# Reading a minibinder interface on KdsC

The starting design is a 66-residue minibinder that lays two helices against bacterial 3-deoxy-D-manno-octulosonate 8-phosphate phosphatase, KdsC. All structures and binding effects here are computed, and only experiments could confirm them.

Target sequence: MINRASASALRLLALDVDGVLTDGRLYYGNNGEELKAFNIKDGLGLKLLQRAGISVAIITGRRSQIVERRAAELGIAHVIQGREDKRIALEELCAGLGLSLAQCAYMGDDLPDLGALRAAAIGLAPADAVEAVAAAADWQSRYPGGEGCVREACEQLLHAMDRRRAVEADYQ

Starting design: RIEVRFHNIDPEELESFQEYQRKMLRKIREASDDSLSEEEAAARLRRNLALAAENMRVNFELSVVD

This is the structural model for those sequences.
């Protein structure tokens, strides 16, 4: 269960991409092609969270136009690529937004995420996060990366904020 | 030591805030490698608690005691 006091302070969810929004597989073609597979249910979860007034950010160590395209589709204004120093990137993002880390959640799956996940008020992990990350997380999804873990995290955050019914009302 | 008292709060909300209080204080101290004075840690904790308390309409008092 995500703590209600933590969720009530929440203003920002930051996410890794590979292994969180995706299953962690890399798809390369011989002519420089790259593919990523996203879960469509994660997308709606992130839109619902933003409707509840929570900003969403992506912080990834890789660079990809695919990530920019997906973020644009979801209305995600804060896309930070090329940053392996996830904790520092999260701190800089929060400072730029006038937020403290006490107002942030972070979802990550691997060792580069560990510092950010521990620093955020709410640390979130997919089911298949590496052991160190899973142990540090405040909440772990039942689903692996790319398989709906972000959707479940969004629903749990909205539930703890007592905002789930309100944001889902448009689909009644 | 840091003491926090909550006012006009039901038992489930109280437990939630006490858990949040303990977690945030731990994170504050870990981030500073325990170099903060109790007053400095209390100031940061008060700010964090105020964020959550405002949204849940909970009142609290925080003090540093010997």
């Amino acid at each position: 269960m995500i703590n209600r006091a933590s969720a009530s302070a929440l203003r920002l969810l930051a996410l890794d991409v590979d292994g969180v929004l995706t299953d962690g597989r890399l798809y390369y073609g011989n002519n420089g092609e790259e593919l990523k597979a996203f879960n469509i249910k994660d997308g709606l979860g992130l839109k619902l969270l933003q409707r509840a007034g929570i900003s969403v950010a992506i912080i990834t160590g890789r660079r990809s136009q695919i990530v920019e395209r997906r973020a644009a589709e979801l209305g995600i204004a804060h896309v930070i690529q090329g940053r392996e120093d996830k904790r520092i990137a999260l701190e800089e993002l929060c400072a730029g937004l006038g937020l403290s880390l006490a107002q942030c959640a972070y979802m990550g799956d691997d060792l580069p995420d560990l510092g950010a996940l521990r620093a955020a008020a709410i640390g979130l992990a997919p089911a298949d996060a590496v052991e160190a990350v899973a142990a540090a997380a405040d909440w772990q999804s039942r689903y692996p990366g790319g398989e709906g873990c972000v959707r479940e995290a969004c629903e749990q955050l909205l539930h703890a904020m007592d905002r789930r019914r309100a944001v889902e009302a448009d689909y009644q | 030591r840091i003491e926090v008292r909550f006012h006009n709060i039901d038992p489930e909300e109280l437990e939630s805030f006490q858990e949040y209080q303990r977690k945030m204080l731990r994170k504050i101290r870990e981030a500073s490698d325990d170099s903060l004075s109790e007053e400095e840690a209390a100031a940061r904790l008060r700010r964090n608690l105020a964020l959550a308390a405002e949204n849940m309409r909970v009142n609290f008092e925080l003090s540093v005691v010997d």

On the binder's first helix, Ser16 and Glu19 hydrogen-bond to target Asn3, Phe17 rests on target Ala5, and Tyr20 covers target Ala5 and Ser6. Further along, Lys23 hydrogen-bonds to target Ser6, Met24 meets target Ala121, Lys27 hydrogen-bonds to the target backbone at Arg118 and Ala120, and Glu30 forms a salt bridge with target Arg118.

On the binder's second helix, Asn48 and Leu51 lie against target Ala102 and Gln103, respectively, while Ala52, Asn55 and Met56 gather around target Ser8.

Each step makes a mutation in the incumbent, the best design so far. Residues belong to the binder unless identified as the target's.

## The first helix at target Asn3, Ala5 and Ser6

Step 1 concerns Tyr20→Ile, and predicted binding worsens sharply. The tyrosine ring lies across target Ala5 and Ser6, whereas the isoleucine variant cannot be placed on the target with confidence, so its contacts are unknown. A likely reading is that a short, branched side chain cannot replace a broad ring over such small residues. Tyr20 stays.

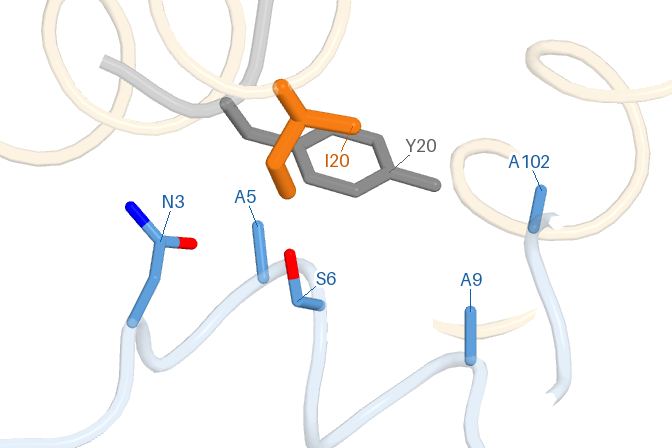
Tyr20→Ile, with the old side chain in gray, the new one in orange, and target residues including Asn3, Ala5 and Ser6 in blue. Only one of the repeated predictions is pictured each time, with dashes for its possible hydrogen bonds; the description keeps to bonds found in a majority of the models.

In step 2, the call for Ser16→Ala is that predicted binding is up. Serine hydrogen-bonds through its backbone to target Asn3, and through its side chain to target Asn3 and the backbone of target Ala5. Alanine keeps only the backbone bond, so the contacts alone do not explain the gain. Alanine favors helices, and the hydroxyl's bonds may not repay the cost of shedding water. Ala16 enters the incumbent.

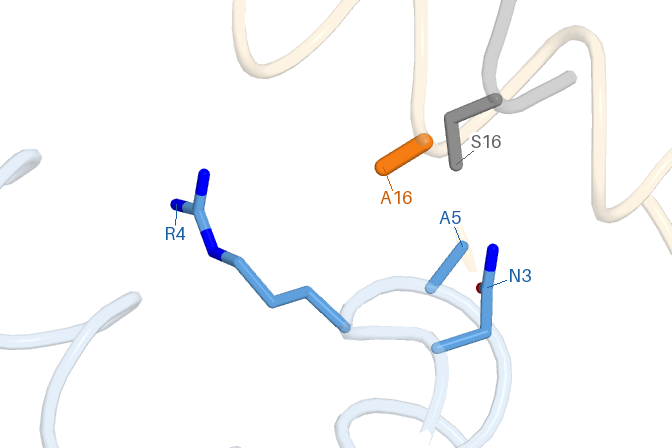
Ser16→Ala beside target Asn3, Arg4 and Ala5.

With Tyr20→Phe in place in step 3, the binder is expected to hold the target about as well as before. Phenylalanine covers target Ala5 and Ser6 as tyrosine does, which suggests that the ring does the work and the hydroxyl adds little. The incumbent keeps tyrosine.

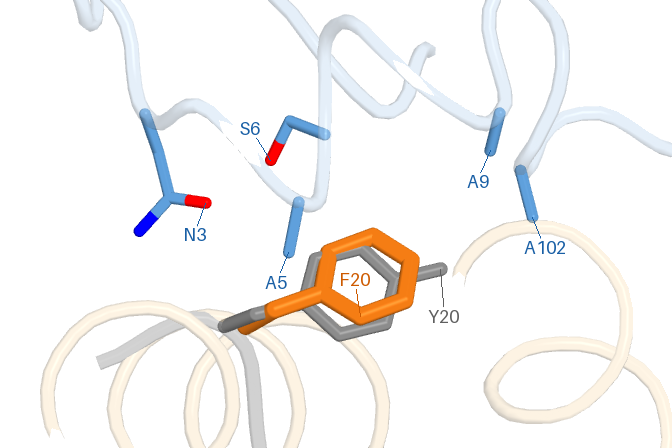
Tyr20→Phe beside target Asn3, Ala5 and Ser6.

## Around target Ser8, and a binder loop

By the model's reckoning, the Asn55→Thr variant of step 4 is about as good a binder as the incumbent. Both residues sit against target Ser8 and hydrogen-bond to its backbone. One small polar side chain apparently stands in for the other, and the mutation is not adopted.

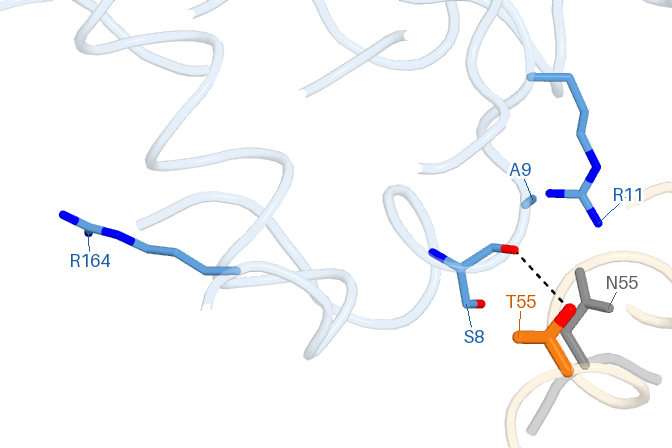
Asn55→Thr with target Ser8, Ala9, Arg11 and Arg164.

Versus the incumbent, Asp10→Thr in step 5 is predicted to bind worse. Neither residue has a lasting contact with the target from this loop, yet the binder adopts a different pose. Aspartate often stabilizes turns and helix starts, so an indirect effect on the neighboring first helix is possible. Asp10 stays.

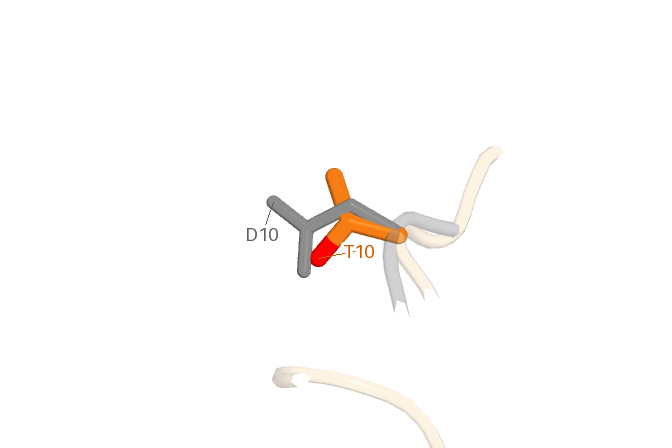
Asp10→Thr, with the old binder laid onto the new pose and no target residue near enough to draw.

Step 6 concerns Asp10→Met, and modelled binding worsens. Methionine also finds no steady partner on the target, and again the pose changes. Direct contacts explain neither result, but losses with two such different replacements suggest that aspartate helps shape the binder. It is retained.

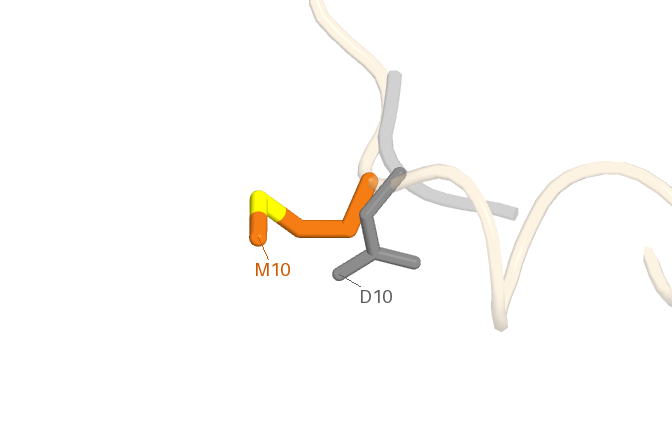
Asp10→Met, with the old binder superimposed on the new pose and no target residue within drawing range.

In step 7, the call for Asn55→Pro is that predicted binding is up by a large margin. Asparagine's packing and hydrogen bond at target Ser8 give way to proline resting against target Arg164. Elsewhere, Met56 leaves target Arg4, while Lys23 gains a hydrogen bond to the backbone of target Ala121 and recovers the one to target Ser6 seen in the starting design.

Proline usually disrupts the middle of a helix, but this position is near the end of the second helix. Its rigid, nonpolar ring may shape that end and suit the hydrocarbon stretch of the target's arginine. The changes at Lys23 suggest that the benefit could extend across the interface. The incumbent now carries Ser16→Ala/Asn55→Pro.

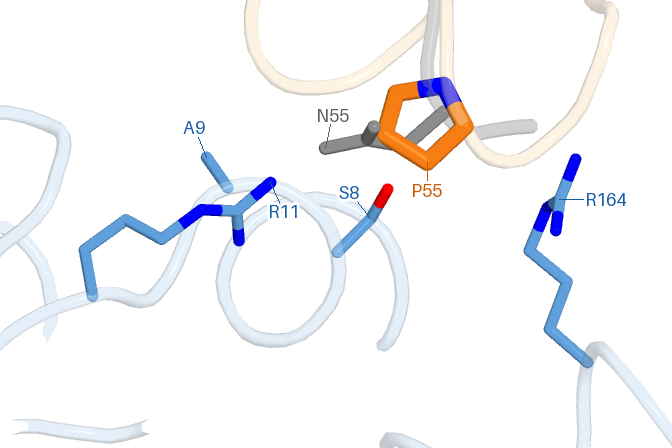
Asn55→Pro with target Ser8, Ala9, Arg11 and Arg164.

## The first helix and the connecting loop

With Glu13→Asp in place in step 8, predicted binding is about the same. Glutamate only grazes target Arg4 and Val167, while aspartate forms a salt bridge with that arginine. Meanwhile, Lys27 loses its packing against target Ala120, and Met56 loses its contact with target Arg164. These changes may cancel, or an ion pair at the rim may simply be worth little. Glu13 stays.

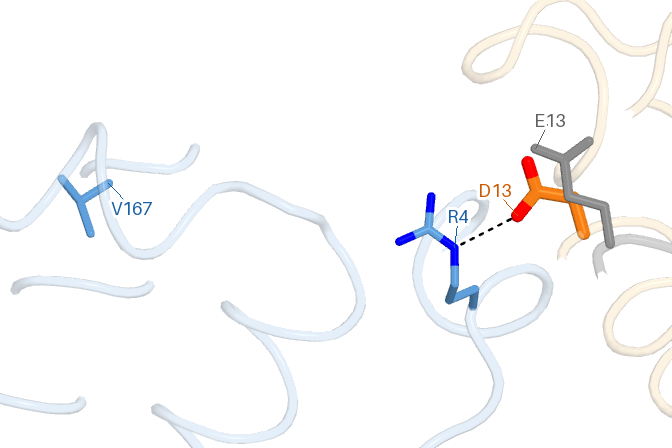
Glu13→Asp near target Arg4 and Val167.

Step 9 makes Tyr20→Phe in the design carrying Pro55, and by the model's reckoning the variant roughly matches the incumbent. Either ring lies on target Ala5 and Ser6. Asn48 gains a hydrogen bond to target Ser100, and Met56 comes off target Arg164. The hydroxyl again appears dispensable, but removing it brings no clear advantage, so tyrosine remains.

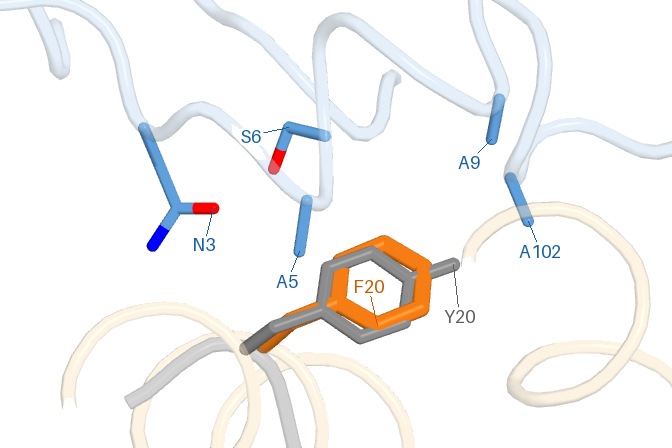
Tyr20→Phe with target Asn3, Ala5, Ser6, Ala9 and Ala102.

Versus the incumbent, Asp34→Gly in step 10 is computed to bind about equally well. Neither residue engages the target steadily from the loop between the helices, although Lys27 loses its packing on target Ala120 in the variant. This loop seems to tolerate more flexibility and one charge fewer. The incumbent is unchanged.

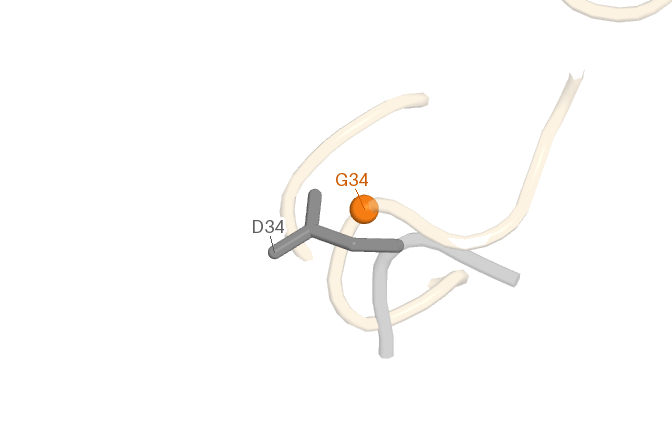
Asp34→Gly, with no target residue close enough to show.

## Both helices along target Ala5 to Arg11

Step 11 concerns Pro55→Arg, and predicted binding worsens greatly. Proline's contact with target Arg164 disappears, and the new arginine lies against target Ser8 with its positive charge close to target Arg11. Ala52 loses its backbone hydrogen bond to target Ser8 and Lys27 its packing on target Ala120, though Met56 picks up target Ala5. Charge repulsion probably compounds the loss of proline's fit, but this step cannot separate the two. Pro55 stays.

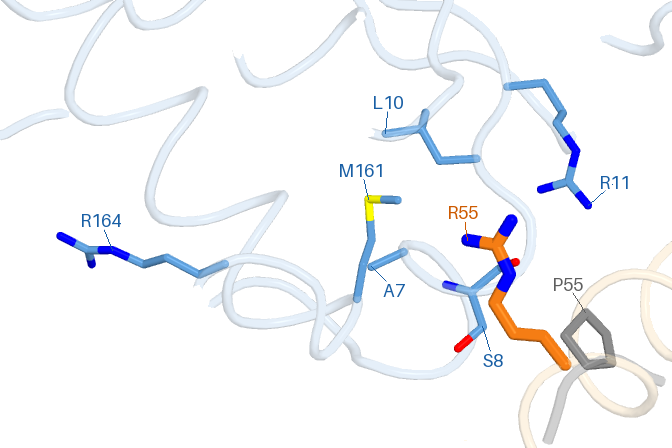
Pro55→Arg among target residues including Ser8, Arg11, Met161 and Arg164.

In step 12, the call for Tyr20→Ile, now alongside Ala16 and Pro55, is that predicted binding is far down. Isoleucine touches target Asn3 and Ala5 but gives up the ring's contact with target Ser6. Lys23 loses its hydrogen bond to that serine, and Met24 and Lys27 lose their packing on target Ala121 and Ala120, respectively. A new hydrogen bond from Asn48 to target Ser100 does not compensate. Since phenylalanine is tolerated, the inference is that an aromatic ring helps seat the first helix. Tyr20 is kept.

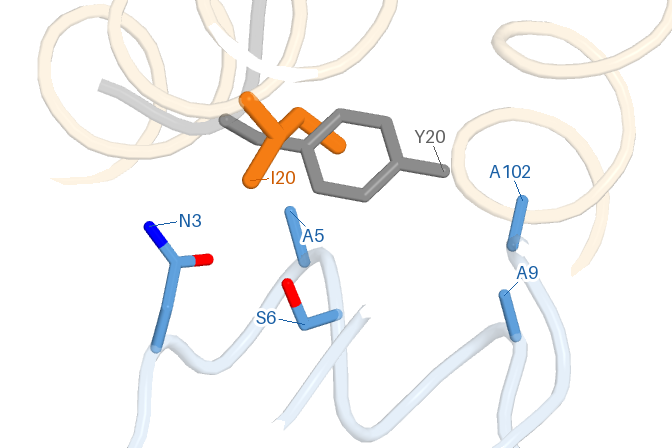
Tyr20→Ile with target Asn3, Ala5, Ser6, Ala9 and Ala102.

## The flanks near target Arg164 and Ala121

With Met56→Asp in place in step 13, the binder is expected to bind far worse. Methionine lies against target Ser8 and Arg164. Aspartate still touches the arginine and even forms a salt bridge with it, but no longer reaches the serine. The ion pair probably cannot pay for both the lost nonpolar packing and the partial dehydration of a carboxylate, and aspartate is also a poor helix former. Met56 stays.

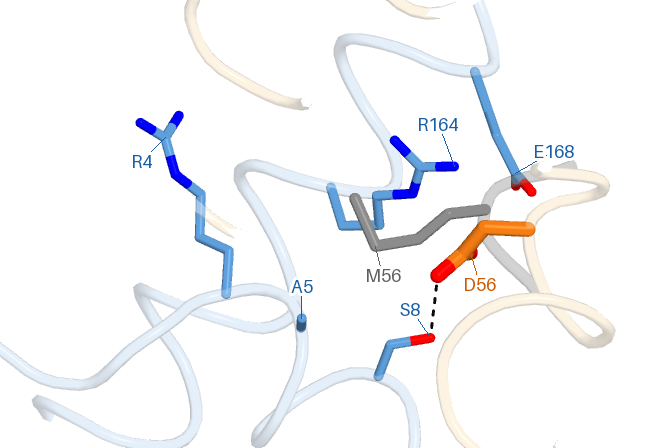
Met56→Asp near target Arg4, Ser8, Arg164 and Glu168.

By the model's reckoning, the Arg57→Gly variant of step 14 is on a par with the incumbent. Arginine, in the loop just past the second helix, only brushes target Glu168 and Gln172, and glycine makes no lasting contact. Despite the nearby opposite charge, the arginine seems to contribute little. The mutation is not carried forward.

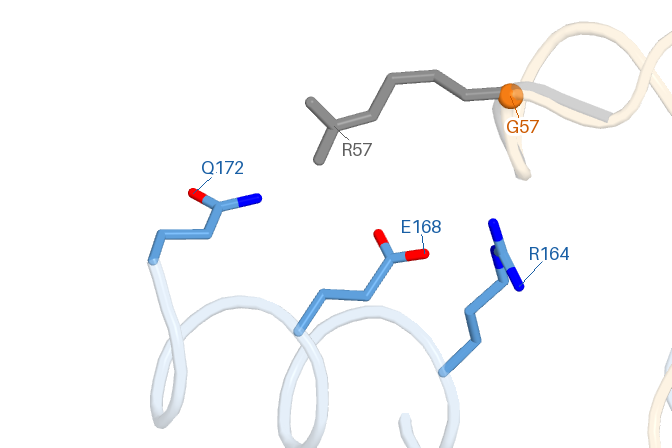
Arg57→Gly near target Arg164, Glu168 and Gln172.

Versus the incumbent, Lys23→Ala in step 15 is predicted to bind about equally well. Lysine hydrogen-bonds to target Ser6 and the backbone of target Ala121, and forms a salt bridge with target Asp138. Alanine does none of this, but Lys27 takes over the pairing with target Asp138, and Glu13 pairs with target Arg164. Other charged residues thus appear able to compensate, which also cautions against crediting the gain in step 7 to the bonds of Lys23. The incumbent keeps lysine.

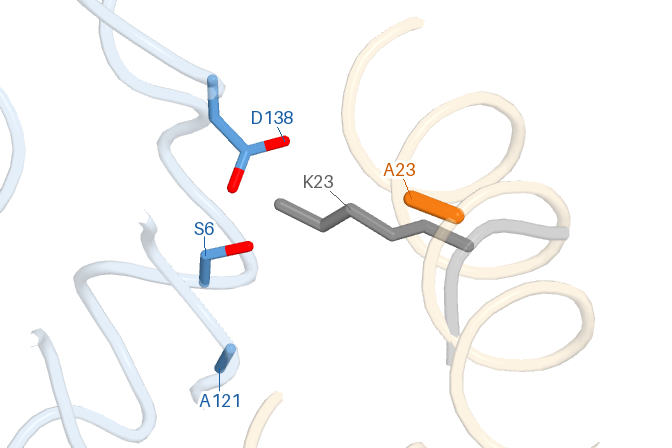
Lys23→Ala with target Ser6, Ala121 and Asp138.

Step 16 concerns Arg57→His, and modelled binding holds roughly steady. Histidine settles against target Glu168, where arginine merely skims that residue and target Gln172. Closer contact at this edge apparently earns little, and Arg57 remains.

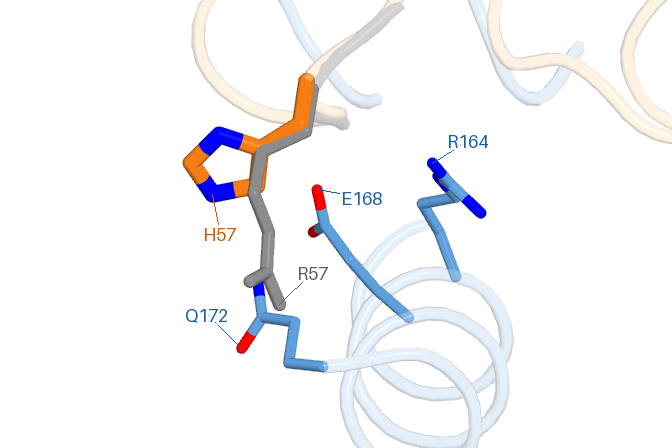
Arg57→His beside target Arg164, Glu168 and Gln172.

In step 17, the call for Arg57→Lys is that predicted binding is essentially flat. Lysine preserves the charge but loses arginine's glancing contacts, and Met56 shifts from target Arg164 to target Arg4. With glycine, histidine and lysine all tolerated, position 57 seems indifferent to size and charge over this range. The incumbent stands.

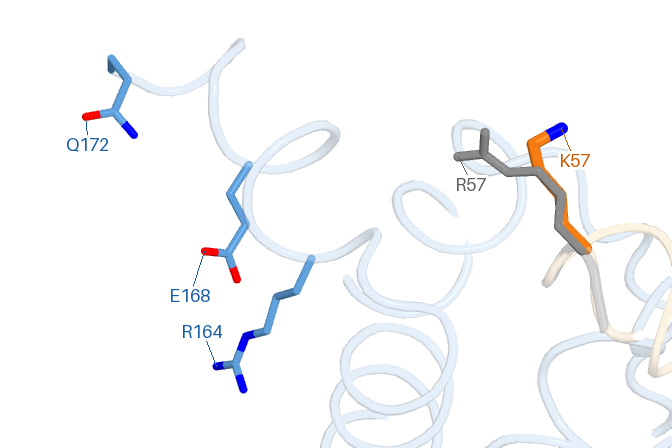
Arg57→Lys with target Arg164, Glu168 and Gln172.

## The helices on and off the contact face

With Glu39→Ala in place in step 18, the binder is expected to bind much as before. This position on the second helix has no persistent contact with the target in either form, which fits the lack of effect. Glu39 stays.

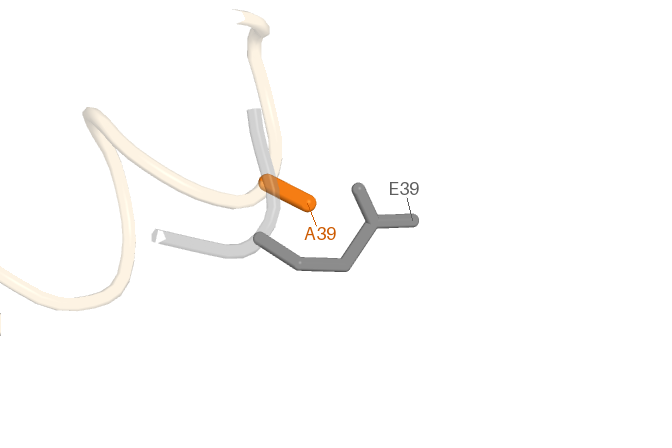
Glu39→Ala, with no target residue near enough to appear.

By the model's reckoning, the Met24→Gln variant of step 19 binds about as well as the incumbent. Methionine rests on target Ala102 and Ala121, which the more polar glutamine hardly reaches. Lys23 also loses its hydrogen bonds to target Ser6 and Ala121, and Lys27 its packing on target Ala120. The contacts do not explain why these losses cost so little. Met24 is retained.

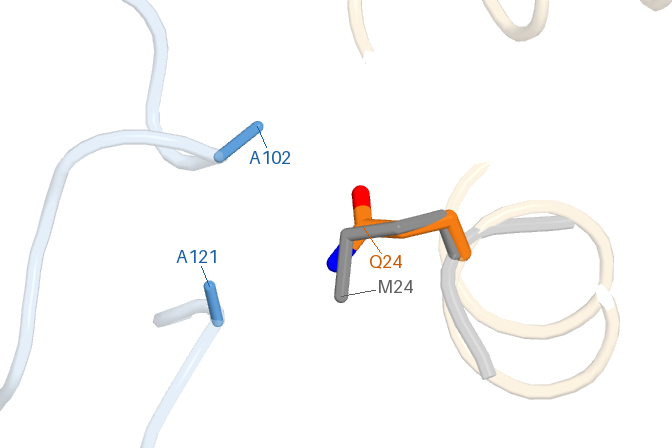
Met24→Gln beside target Ala102 and Ala121.

## The whole interface

The best design is Ser16→Ala/Asn55→Pro. It is predicted to bind far better than the starting design, and its interface is modelled with confidence.

Final design: RIEVRFHNIDPEELEAFQEYQRKMLRKIREASDDSLSEEEAAARLRRNLALAAEPMRVNFELSVVD

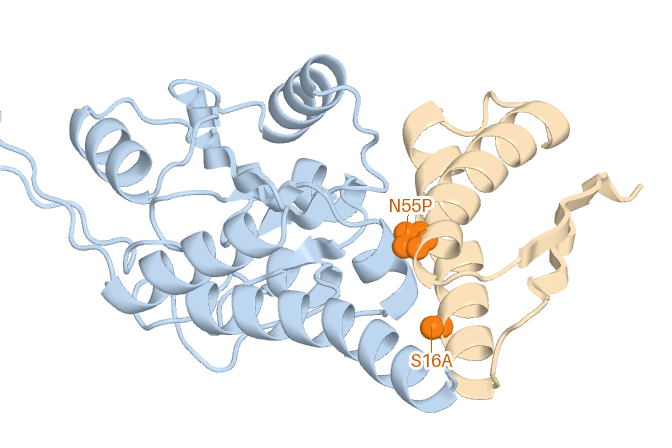
The final complex, with the target in pale blue, the binder in pale orange and the side chains from Ser16→Ala/Asn55→Pro as orange spheres.

On this face of KdsC, the predictions favor well-fitted, largely nonpolar side chains at a few binder positions. Position 20 calls for an aromatic ring, tyrosine or phenylalanine, over target Ala5 and Ser6. Position 16 does better with alanine than serine beside target Asn3. At position 55, proline against target Arg164 is the best residue tried, and position 56 favors methionine spanning target Ser8 and Arg164. Phe17, Glu19, Lys27, Asn48, Leu51 and Ala52 also line the interface, though their preferences are untested.

The predictions disfavor isoleucine at 20, arginine at 55 near target Arg11, aspartate at 56, and replacing Asp10 with threonine or methionine, even though it lies off the interface. They tolerate the individual mutations tried at 13, 23, 24, 34, 39 and 57. No variant that adds a salt bridge improves predicted binding, so the predictions favor preserving the packing around target Ala5, Ser6, Ser8 and Arg164 over trading it for charge pairs.